Researcher: The target is a DUF2293 domain-containing protein from Hyphomicrobiales: MTTHKQRAIAKALTALLPAAPFADAEEIRRAATAPHMKHLPPTIALWLATIAYIRHTYTDYDSLRDEGYDKDSARHFTCDAINEKLAEWNATRYLDPNEREE

The starting nanobody, numbered sequentially along its chain, is: EVQLVESGGRLVRTGGSLRLSCAASGRTFKIYFMGWFRQAPGKEREVVAAIYYRYGSTWHADFVKGRFTISRDNAKNTVYLQMNSLKPEDTAVYYCAARVRSSPGVFDKYWGQGTQVTVSS

Folding the sequences together gives this model.
Amino acid sequence: MTTHKQRAIAKALTALLPAAPFADAEEIRRAATAPHMKHLPPTIALWLATIAYIRHTYTDYDSLRDEGYDKDSARHFTCDAINEKLAEWNATRYLDPNEREE
Amino acid sequence: EVQLVESGGRLVRTGGSLRLSCAASGRTFKIYFMGWFRQAPGKEREVVAAIYYRYGSTWHADFVKGRFTISRDNAKNTVYLQMNSLKPEDTAVYYCAARVRSSPGVFDKYWGQGTQVTVSS
């Protein structure tokens, strides 16, 4: 990941999640700058990293999966919890409950 | 703390219908998710259907789609499982479970005692 792209991700993070706690923001930034993300535009890498981080850290998604709910259902059932966390962090983008996630 | 009481399980004939109820009491305002599970003799417990309390979103396992329907009465803190076109393989103890949000990132799960459903051929 180039220094220019890393700086773009950091700037986009501040815009997307202005009230995210420092520890959460640092984990999200690290995930968005991971090698497997280097082919993605900064805003897309950041968004995917944000949603994945919140889903696994602040919802019961993993517990639902362990109980036998399929991926699409577990994502559907945790969508509101993700949006509640995004709202708590004063985010500028939210997950659409009717949109399929990647 | 949340207490769950299932009712409505009984003996029914193949092709019949049955409605299970799960009444919640205690600190029910913290319940955000309820599901129905079943366990047949010698088998693992399996999820049947679930409902998300805030928006009423529902999910049904493939083996019951078109036959079972989960629903909720918000005023009575009660969740139902309408079971139609019953088959002998639906014979099991049916459990309801509730998920309660204790704090951000912390979830607790409570189980009912179960209700027996027996489907005769």

Modeller: Every structure and binding outcome here is computed, not measured.

Researcher: Is this binder improved by mutating its phenylalanine 33 to asparagine and serine 57 to arginine?

Modeller: It appears not; predicted binding worsens sharply. Phe33 in CDR1 rests against target Leu64, Tyr69 and Phe77, while Ser57 in CDR2 hydrogen-bonds to target His76. The candidate has no reliable pose, but small, polar asparagine plausibly suits that hydrophobic patch poorly.

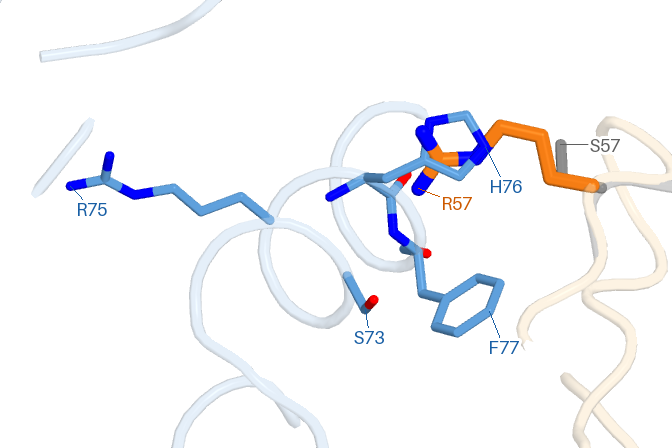
Serine 57 to arginine, overlaid on the earlier pose near target His76 and Phe77, with the old side chain gray, the new orange and target residues blue. Dashes in these pictures mark polar contacts in a single prediction; some don't hold up in repeat predictions, and the text doesn't count them.

Researcher: Does binding survive alanine 50 to aspartate and arginine 54 to lysine intact?

Modeller: No, it is predicted to weaken greatly. In CDR2, Ala50 touches target Tyr69 and Phe77, and Arg54 forms a salt bridge with target Glu84. The new arrangement is uncertain. Burying a charge against aromatic rings could be costly, though the lysine may also contribute.

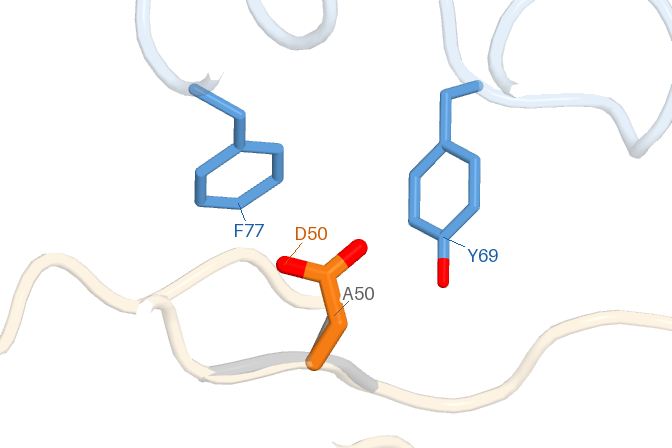
Alanine 50 to aspartate, overlaid on the earlier pose beside target Tyr69 and Phe77.

Researcher: Should a candidate with alanine 50 to phenylalanine and tryptophan 59 to threonine bind worse than the running best?

Modeller: Yes, it is predicted to bind worse. Trp59 in CDR2 covers target Tyr69, Ser73 and Phe77 and hydrogen-bonds to that serine. Threonine offers much less surface, and phenylalanine may crowd Ala50's spot, but there is no dependable pose to confirm either idea.

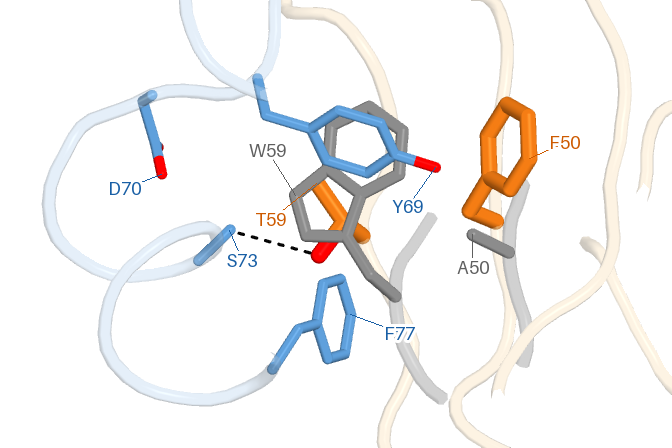
Tryptophan 59 to threonine and alanine 50 to phenylalanine, with target Tyr69, Ser73 and Phe77.

Researcher: Is the interaction likely to be reinforced by tyrosine 32 to histidine, arginine 99 to lysine and lysine 109 to isoleucine?

Modeller: No, it is predicted to be badly undermined. Tyr32 hydrogen-bonds to target Asp60; in CDR3, Arg99 pairs with target Asp60 and Glu67, and Lys109 with Glu67. The new contacts are unresolved, but disturbing this polar network at several points may be too much.

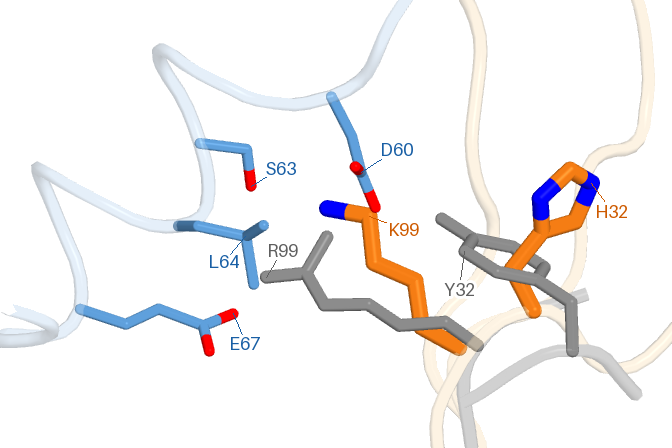
Arginine 99 to lysine and tyrosine 32 to histidine, overlaid on the earlier pose near target Asp60 and Glu67.

Researcher: How would tyrosine 32 to serine and glycine 35 to phenylalanine change the interaction?

Modeller: They are expected to weaken it severely. In CDR1, serine may be too short to keep Tyr32's bond to target Asp60. Gly35 has no steady contact, but a ring there could disrupt nearby packing. The candidate cannot be placed with confidence.

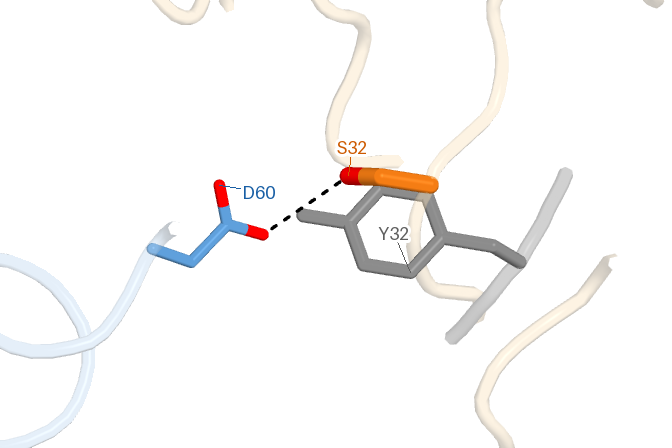
Tyrosine 32 to serine, with target Asp60.

Researcher: Give a verdict on phenylalanine 33 to leucine, alanine 50 to glutamine and arginine 99 to tyrosine: tighter, looser or the same?

Modeller: Far looser, by prediction. The original residues meet both the target's hydrophobic patch and its acidic Asp60 and Glu67. Tyrosine cannot form Arg99's salt bridges, and glutamine may fit poorly against the rings. No trustworthy pose emerges, and the effects cannot be separated.

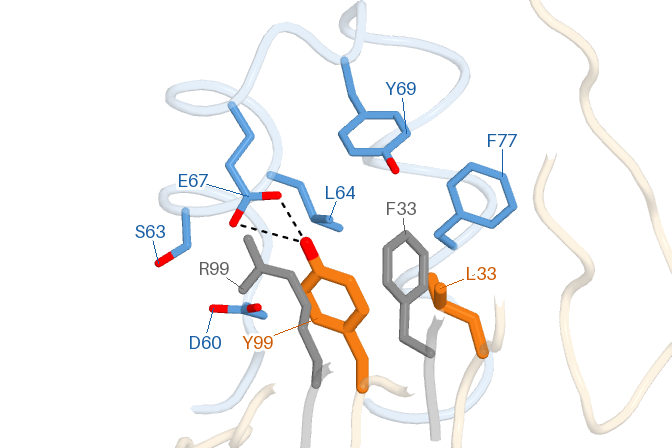
Arginine 99 to tyrosine and phenylalanine 33 to leucine, with target Asp60, Glu67, Tyr69 and Phe77.

Researcher: Is the binder improved by methionine 34 to valine and glycine 105 to leucine?

Modeller: It appears so; predicted binding improves, making this the running best. Met34 has no steady contact and Val34 only grazes target Tyr69, while Leu105 loses glycine's faint touch on target Tyr58. The benefit may be indirect, because the pose shifts. The binder's Gly35 backbone now hydrogen-bonds to target Tyr69, and framework Phe37 meets target Gly68 and Tyr69, while binder Ala50 and Trp59 leave that tyrosine.

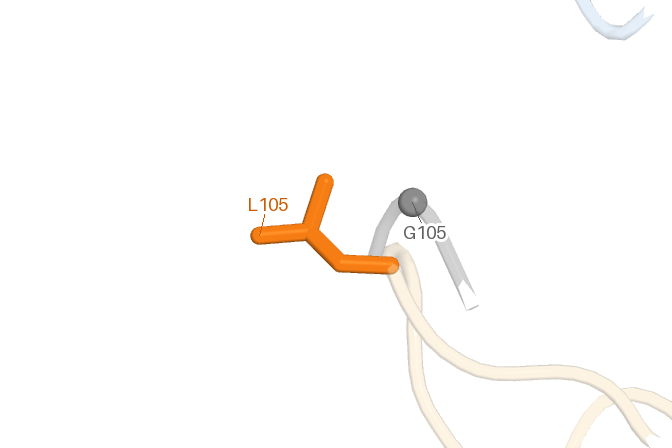
Glycine 105 to leucine, with the old binder overlaid on the new pose and no target residue close enough to draw.

Researcher: Does binding survive tyrosine 55 to phenylalanine, tryptophan 59 to asparagine and phenylalanine 107 to isoleucine intact?

Modeller: No, predicted binding falls steeply. In the shifted pose, Tyr55 hydrogen-bonds to target Glu84, Phe107 touches target Ser63, and Trp59 spans target Asp70, Asp72, Ser73, His76 and Phe77. Losing that broad ring is a plausible cause, although the candidate's own pose is uncertain.

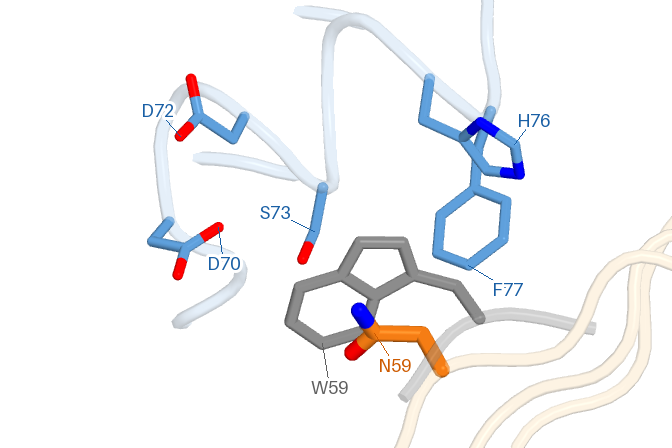
Tryptophan 59 to asparagine, with target Asp70, Asp72, Ser73, His76 and Phe77.

Researcher: Should tyrosine 53 to isoleucine, aspartate 108 to glutamate and lysine 109 to alanine make binding worse?

Modeller: No, it is predicted to be better, and all three carry forward. Positions 53 and 108 have no steady target contact before or after. Ala109 still touches target Glu67 but gives up lysine's salt bridge, and binder Arg99 loses its bridge to target Asp60. These contacts do not explain the gain.

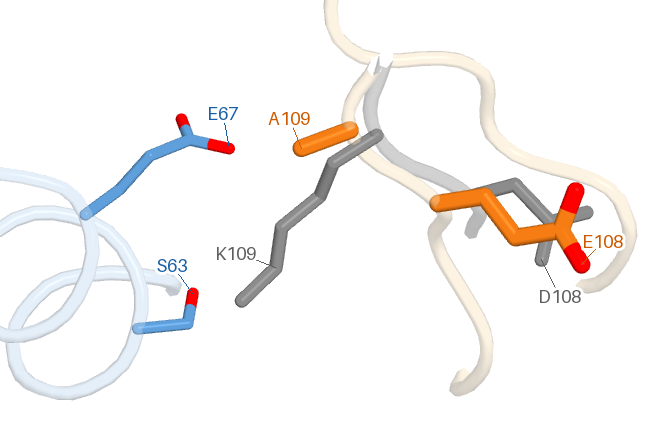
Lysine 109 to alanine and aspartate 108 to glutamate, with target Ser63 and Glu67.

Researcher: Is the interaction likely to be reinforced by phenylalanine 33 to isoleucine, arginine 99 to histidine and phenylalanine 107 to tyrosine?

Modeller: No, the modelled interaction is greatly undermined. Ile33 keeps the hydrophobic contacts, and Tyr107 touches target Asp60 as well as Ser63. His99 trades arginine's bridge to target Glu67 and hydrogen bond to Ser63 for a hydrogen bond to Asp60. With packing largely preserved, the size of the loss is unexplained.

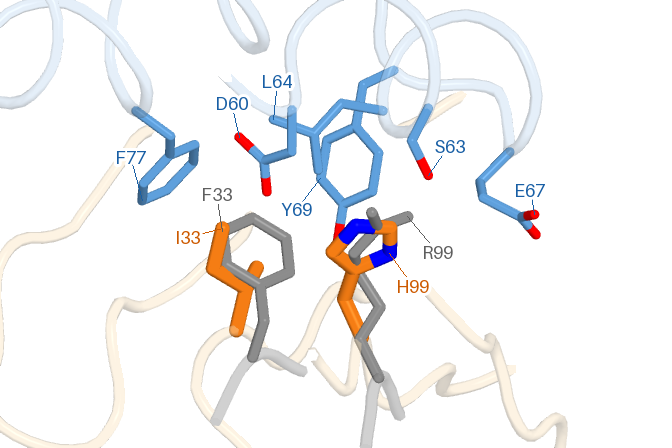
Arginine 99 to histidine and phenylalanine 33 to isoleucine, with target Asp60, Leu64, Glu67 and Phe77.

Researcher: How would phenylalanine 33 to valine, serine 57 to threonine and phenylalanine 107 to tyrosine change the interaction?

Modeller: They would weaken it greatly, the prediction says. Val33 retains target Tyr69 but loses Leu64 and Phe77, suggesting it is too small. Thr57 settles against target His76, and Tyr107 moves from target Ser63 to Asp60, whose salt bridge passes from binder Arg101 to Arg99.

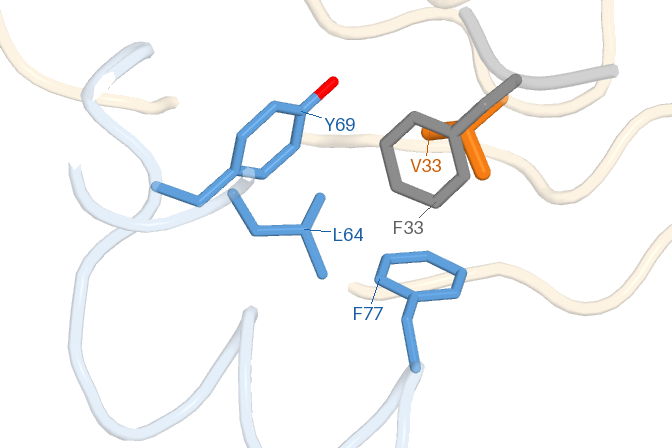
Phenylalanine 33 to valine, with target Leu64, Tyr69 and Phe77.

Researcher: Give a verdict on phenylalanine 33 to isoleucine, tyrosine 52 to arginine and phenylalanine 107 to tyrosine.

Modeller: Tighter, as modelled, so this becomes the running best. Ile33 holds target Tyr69 and Phe77, and Tyr107 meets target Asp60. Arg52 in CDR2 keeps tyrosine's contact with target Phe77 and adds a hydrogen bond to its backbone. Binder Ser57 bonds to target His76 again, and binder Asp62 pairs with target Arg100. Since Ile33 and Tyr107 fare badly alongside His99, the difference presumably lies in gaining Arg52, keeping Arg99, or both.

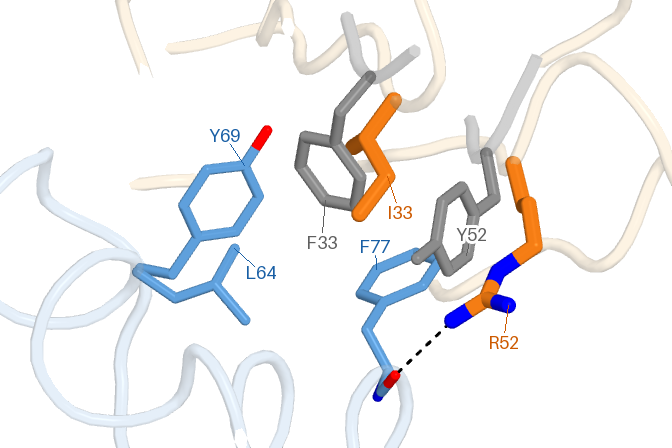
Phenylalanine 33 to isoleucine and tyrosine 52 to arginine, with target Leu64, Tyr69 and Phe77.

Researcher: Is this binder improved by isoleucine 33 to glutamate, arginine 52 to isoleucine and tryptophan 59 to glutamine?

Modeller: It appears not; computed binding is far worse. All three existing residues touch target Phe77. No convincing pose results, but adding a charge beside that ring while removing tryptophan's surface probably spoils the hydrophobic centre of the interface.

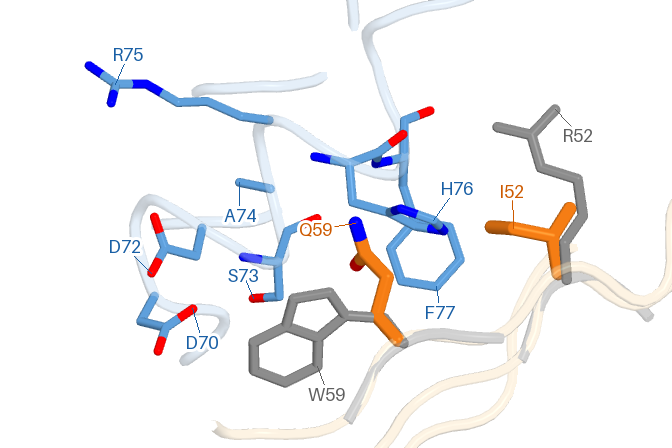
Tryptophan 59 to glutamine and arginine 52 to isoleucine, overlaid on the earlier pose near target Ser73, His76 and Phe77.

Researcher: Does binding survive arginine 52 to isoleucine and arginine 101 to glycine intact?

Modeller: No, it is predicted to weaken sharply. Ile52 still touches target Phe77, but its side chain cannot hydrogen-bond to the backbone. Arg101 only brushes target Asp60, and glycine makes no steady contact. Binder Gly35, Ser57 and Asp62 also lose polar links. Either mutation could be responsible, and both remove positive charge near a largely acidic surface.

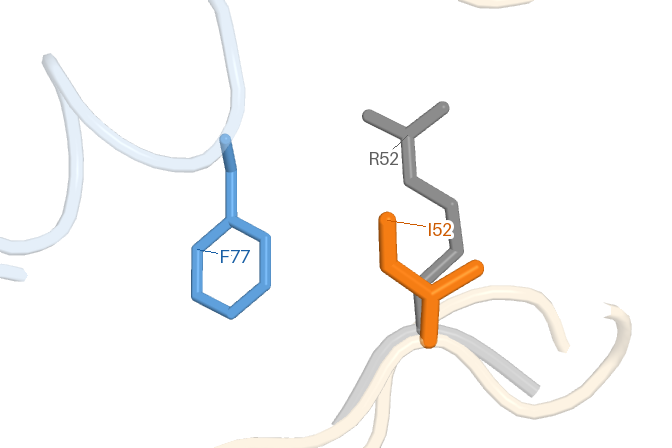
Arginine 52 to isoleucine, with target Phe77.

Researcher: Should a candidate with phenylalanine 29 to serine, serine 57 to aspartate and arginine 99 to histidine bind worse than the running best?

Modeller: No, predicted binding is about the same, and the running best stays. Position 29 makes no steady contact, and Asp57 keeps the bond to target His76. His99 replaces the salt bridges to target Asp60 and Glu67 with hydrogen bonds, while binder Arg52 swaps its backbone bond for a bridge to target Asp80. Histidine may be tolerable here because it bonds to both acids.

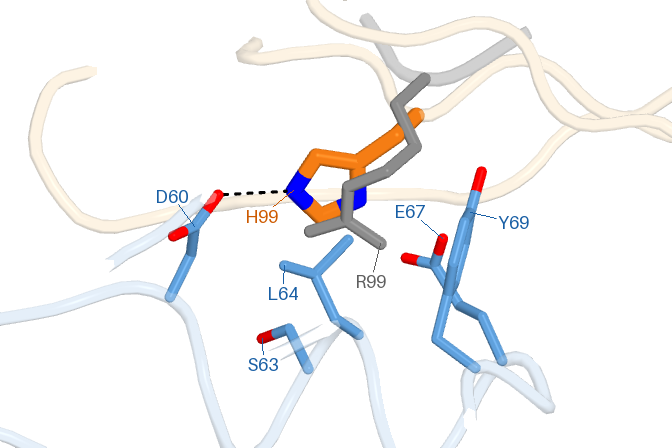
Arginine 99 to histidine, with target Asp60, Leu64 and Glu67.

Researcher: Is the interaction likely to be reinforced by glycine 35 to serine and arginine 99 to glutamine?

Modeller: No, it is expected to be severely undermined. Ser35 and Gln99 both hydrogen-bond to target Tyr69, but Arg99's links to target Asp60, Ser63 and Glu67 disappear. Extra bonding to the tyrosine seems a poor substitute, though serine may carry its own cost.

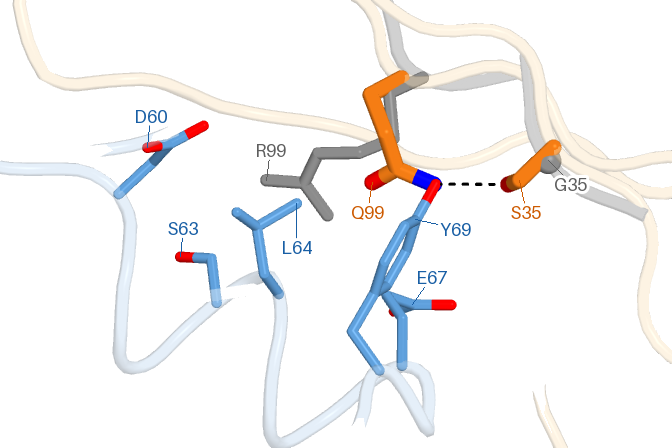
Arginine 99 to glutamine and glycine 35 to serine, with target Asp60, Glu67 and Tyr69.

Researcher: How would serine 57 to isoleucine and arginine 99 to leucine change the interaction?

Modeller: They are predicted to weaken it. Ile57 touches target His76 without serine's hydrogen bond, and Leu99 retains only target Leu64 from arginine's network. Hydrophobic contact apparently does not repay the lost polar bonds.

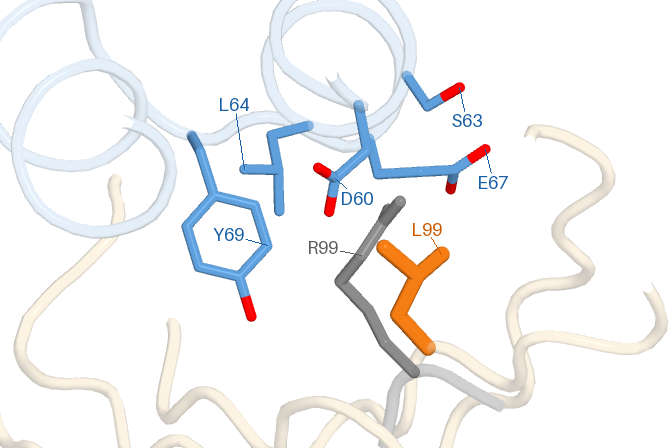
Arginine 99 to leucine, with target Asp60, Leu64 and Glu67.

Researcher: Give a verdict on isoleucine 33 to arginine, serine 57 to glutamate and arginine 101 to glutamate.

Modeller: Much looser, by prediction. Arg33 keeps the hydrophobic contacts and even bridges to target Asp60 and Glu67, but binder Tyr32 loses its bond to Asp60. Glu57 still bonds to target His76 but approaches target Asp80, and Glu101 has no steady contact. Repulsion between acids may help outweigh the new bridges.

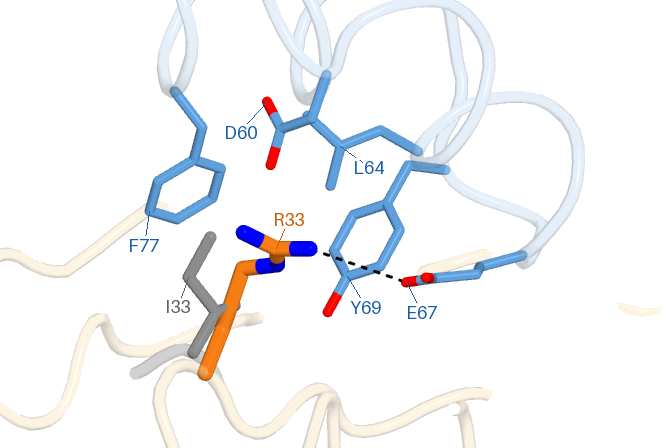
Isoleucine 33 to arginine, with target Asp60, Glu67, Tyr69 and Phe77.

Researcher: Is the binder improved by tyrosine 32 to phenylalanine, glycine 35 to serine and tyrosine 107 to histidine?

Modeller: It appears not; predicted binding worsens greatly. Phenylalanine lacks Tyr32's hydroxyl for bonding to target Asp60, histidine offers that residue a smaller ring than Tyr107, and serine may crowd Gly35's approach to target Tyr69. Without a reliable pose, these remain inferences.

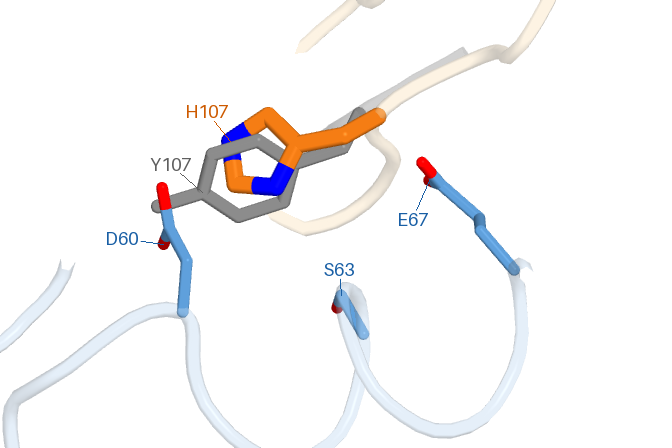
Tyrosine 107 to histidine, with target Asp60, Ser63 and Glu67.

Researcher: Which design is best overall?

Modeller: The one carrying Ile33, Val34, Arg52, Ile53, Leu105, Tyr107, Glu108 and Ala109. It has a confidently modelled interface and is predicted to bind far better than the start: EVQLVESGGRLVRTGGSLRLSCAASGRTFKIYIVGWFRQAPGKEREVVAAIRIRYGSTWHADFVKGRFTISRDNAKNTVYLQMNSLKPEDTAVYYCAARVRSSPLVYEAYWGQGTQVTVSS

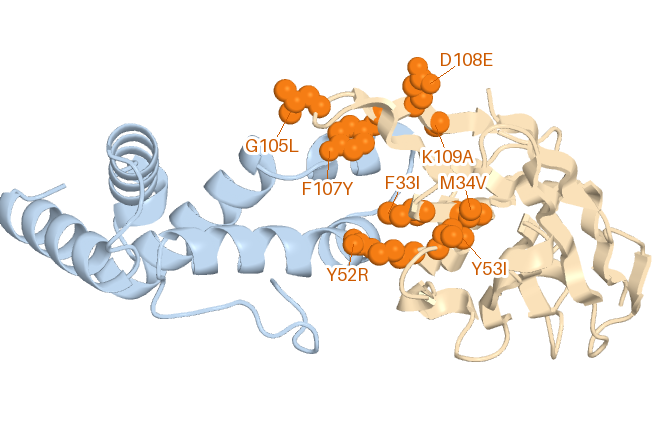
The whole final complex, with the target pale blue, the binder pale orange and side chains that differ from the start as orange spheres.

Researcher: What does this target want from a binder?

Modeller: The predictions favor hydrophobic cover for target Tyr69 and Phe77: isoleucine or phenylalanine at binder position 33, a small alanine at 50, and framework Phe37 and Val47 against the tyrosine. They also favor a broad tryptophan at 59 and glycine at 35, whose backbone bonds to target Tyr69.

Around that centre, they favor polar partners. Binder Arg99 engages target Asp60 and Glu67, with histidine matching it only in a candidate where it bonds to both. Binder Tyr32 bonds to target Asp60, Ser57 to target His76, and Arg52 to the backbone of target Phe77.

They argue against small or charged residues at binder position 33, bulk at 35 or 50, shrinking 59, and stripping 99 of its bonds to the acids. Salt bridges alone are a poor guide, since the one from binder Lys109 appears dispensable. Because the mutations come in groups, each preference is an inference from combinations.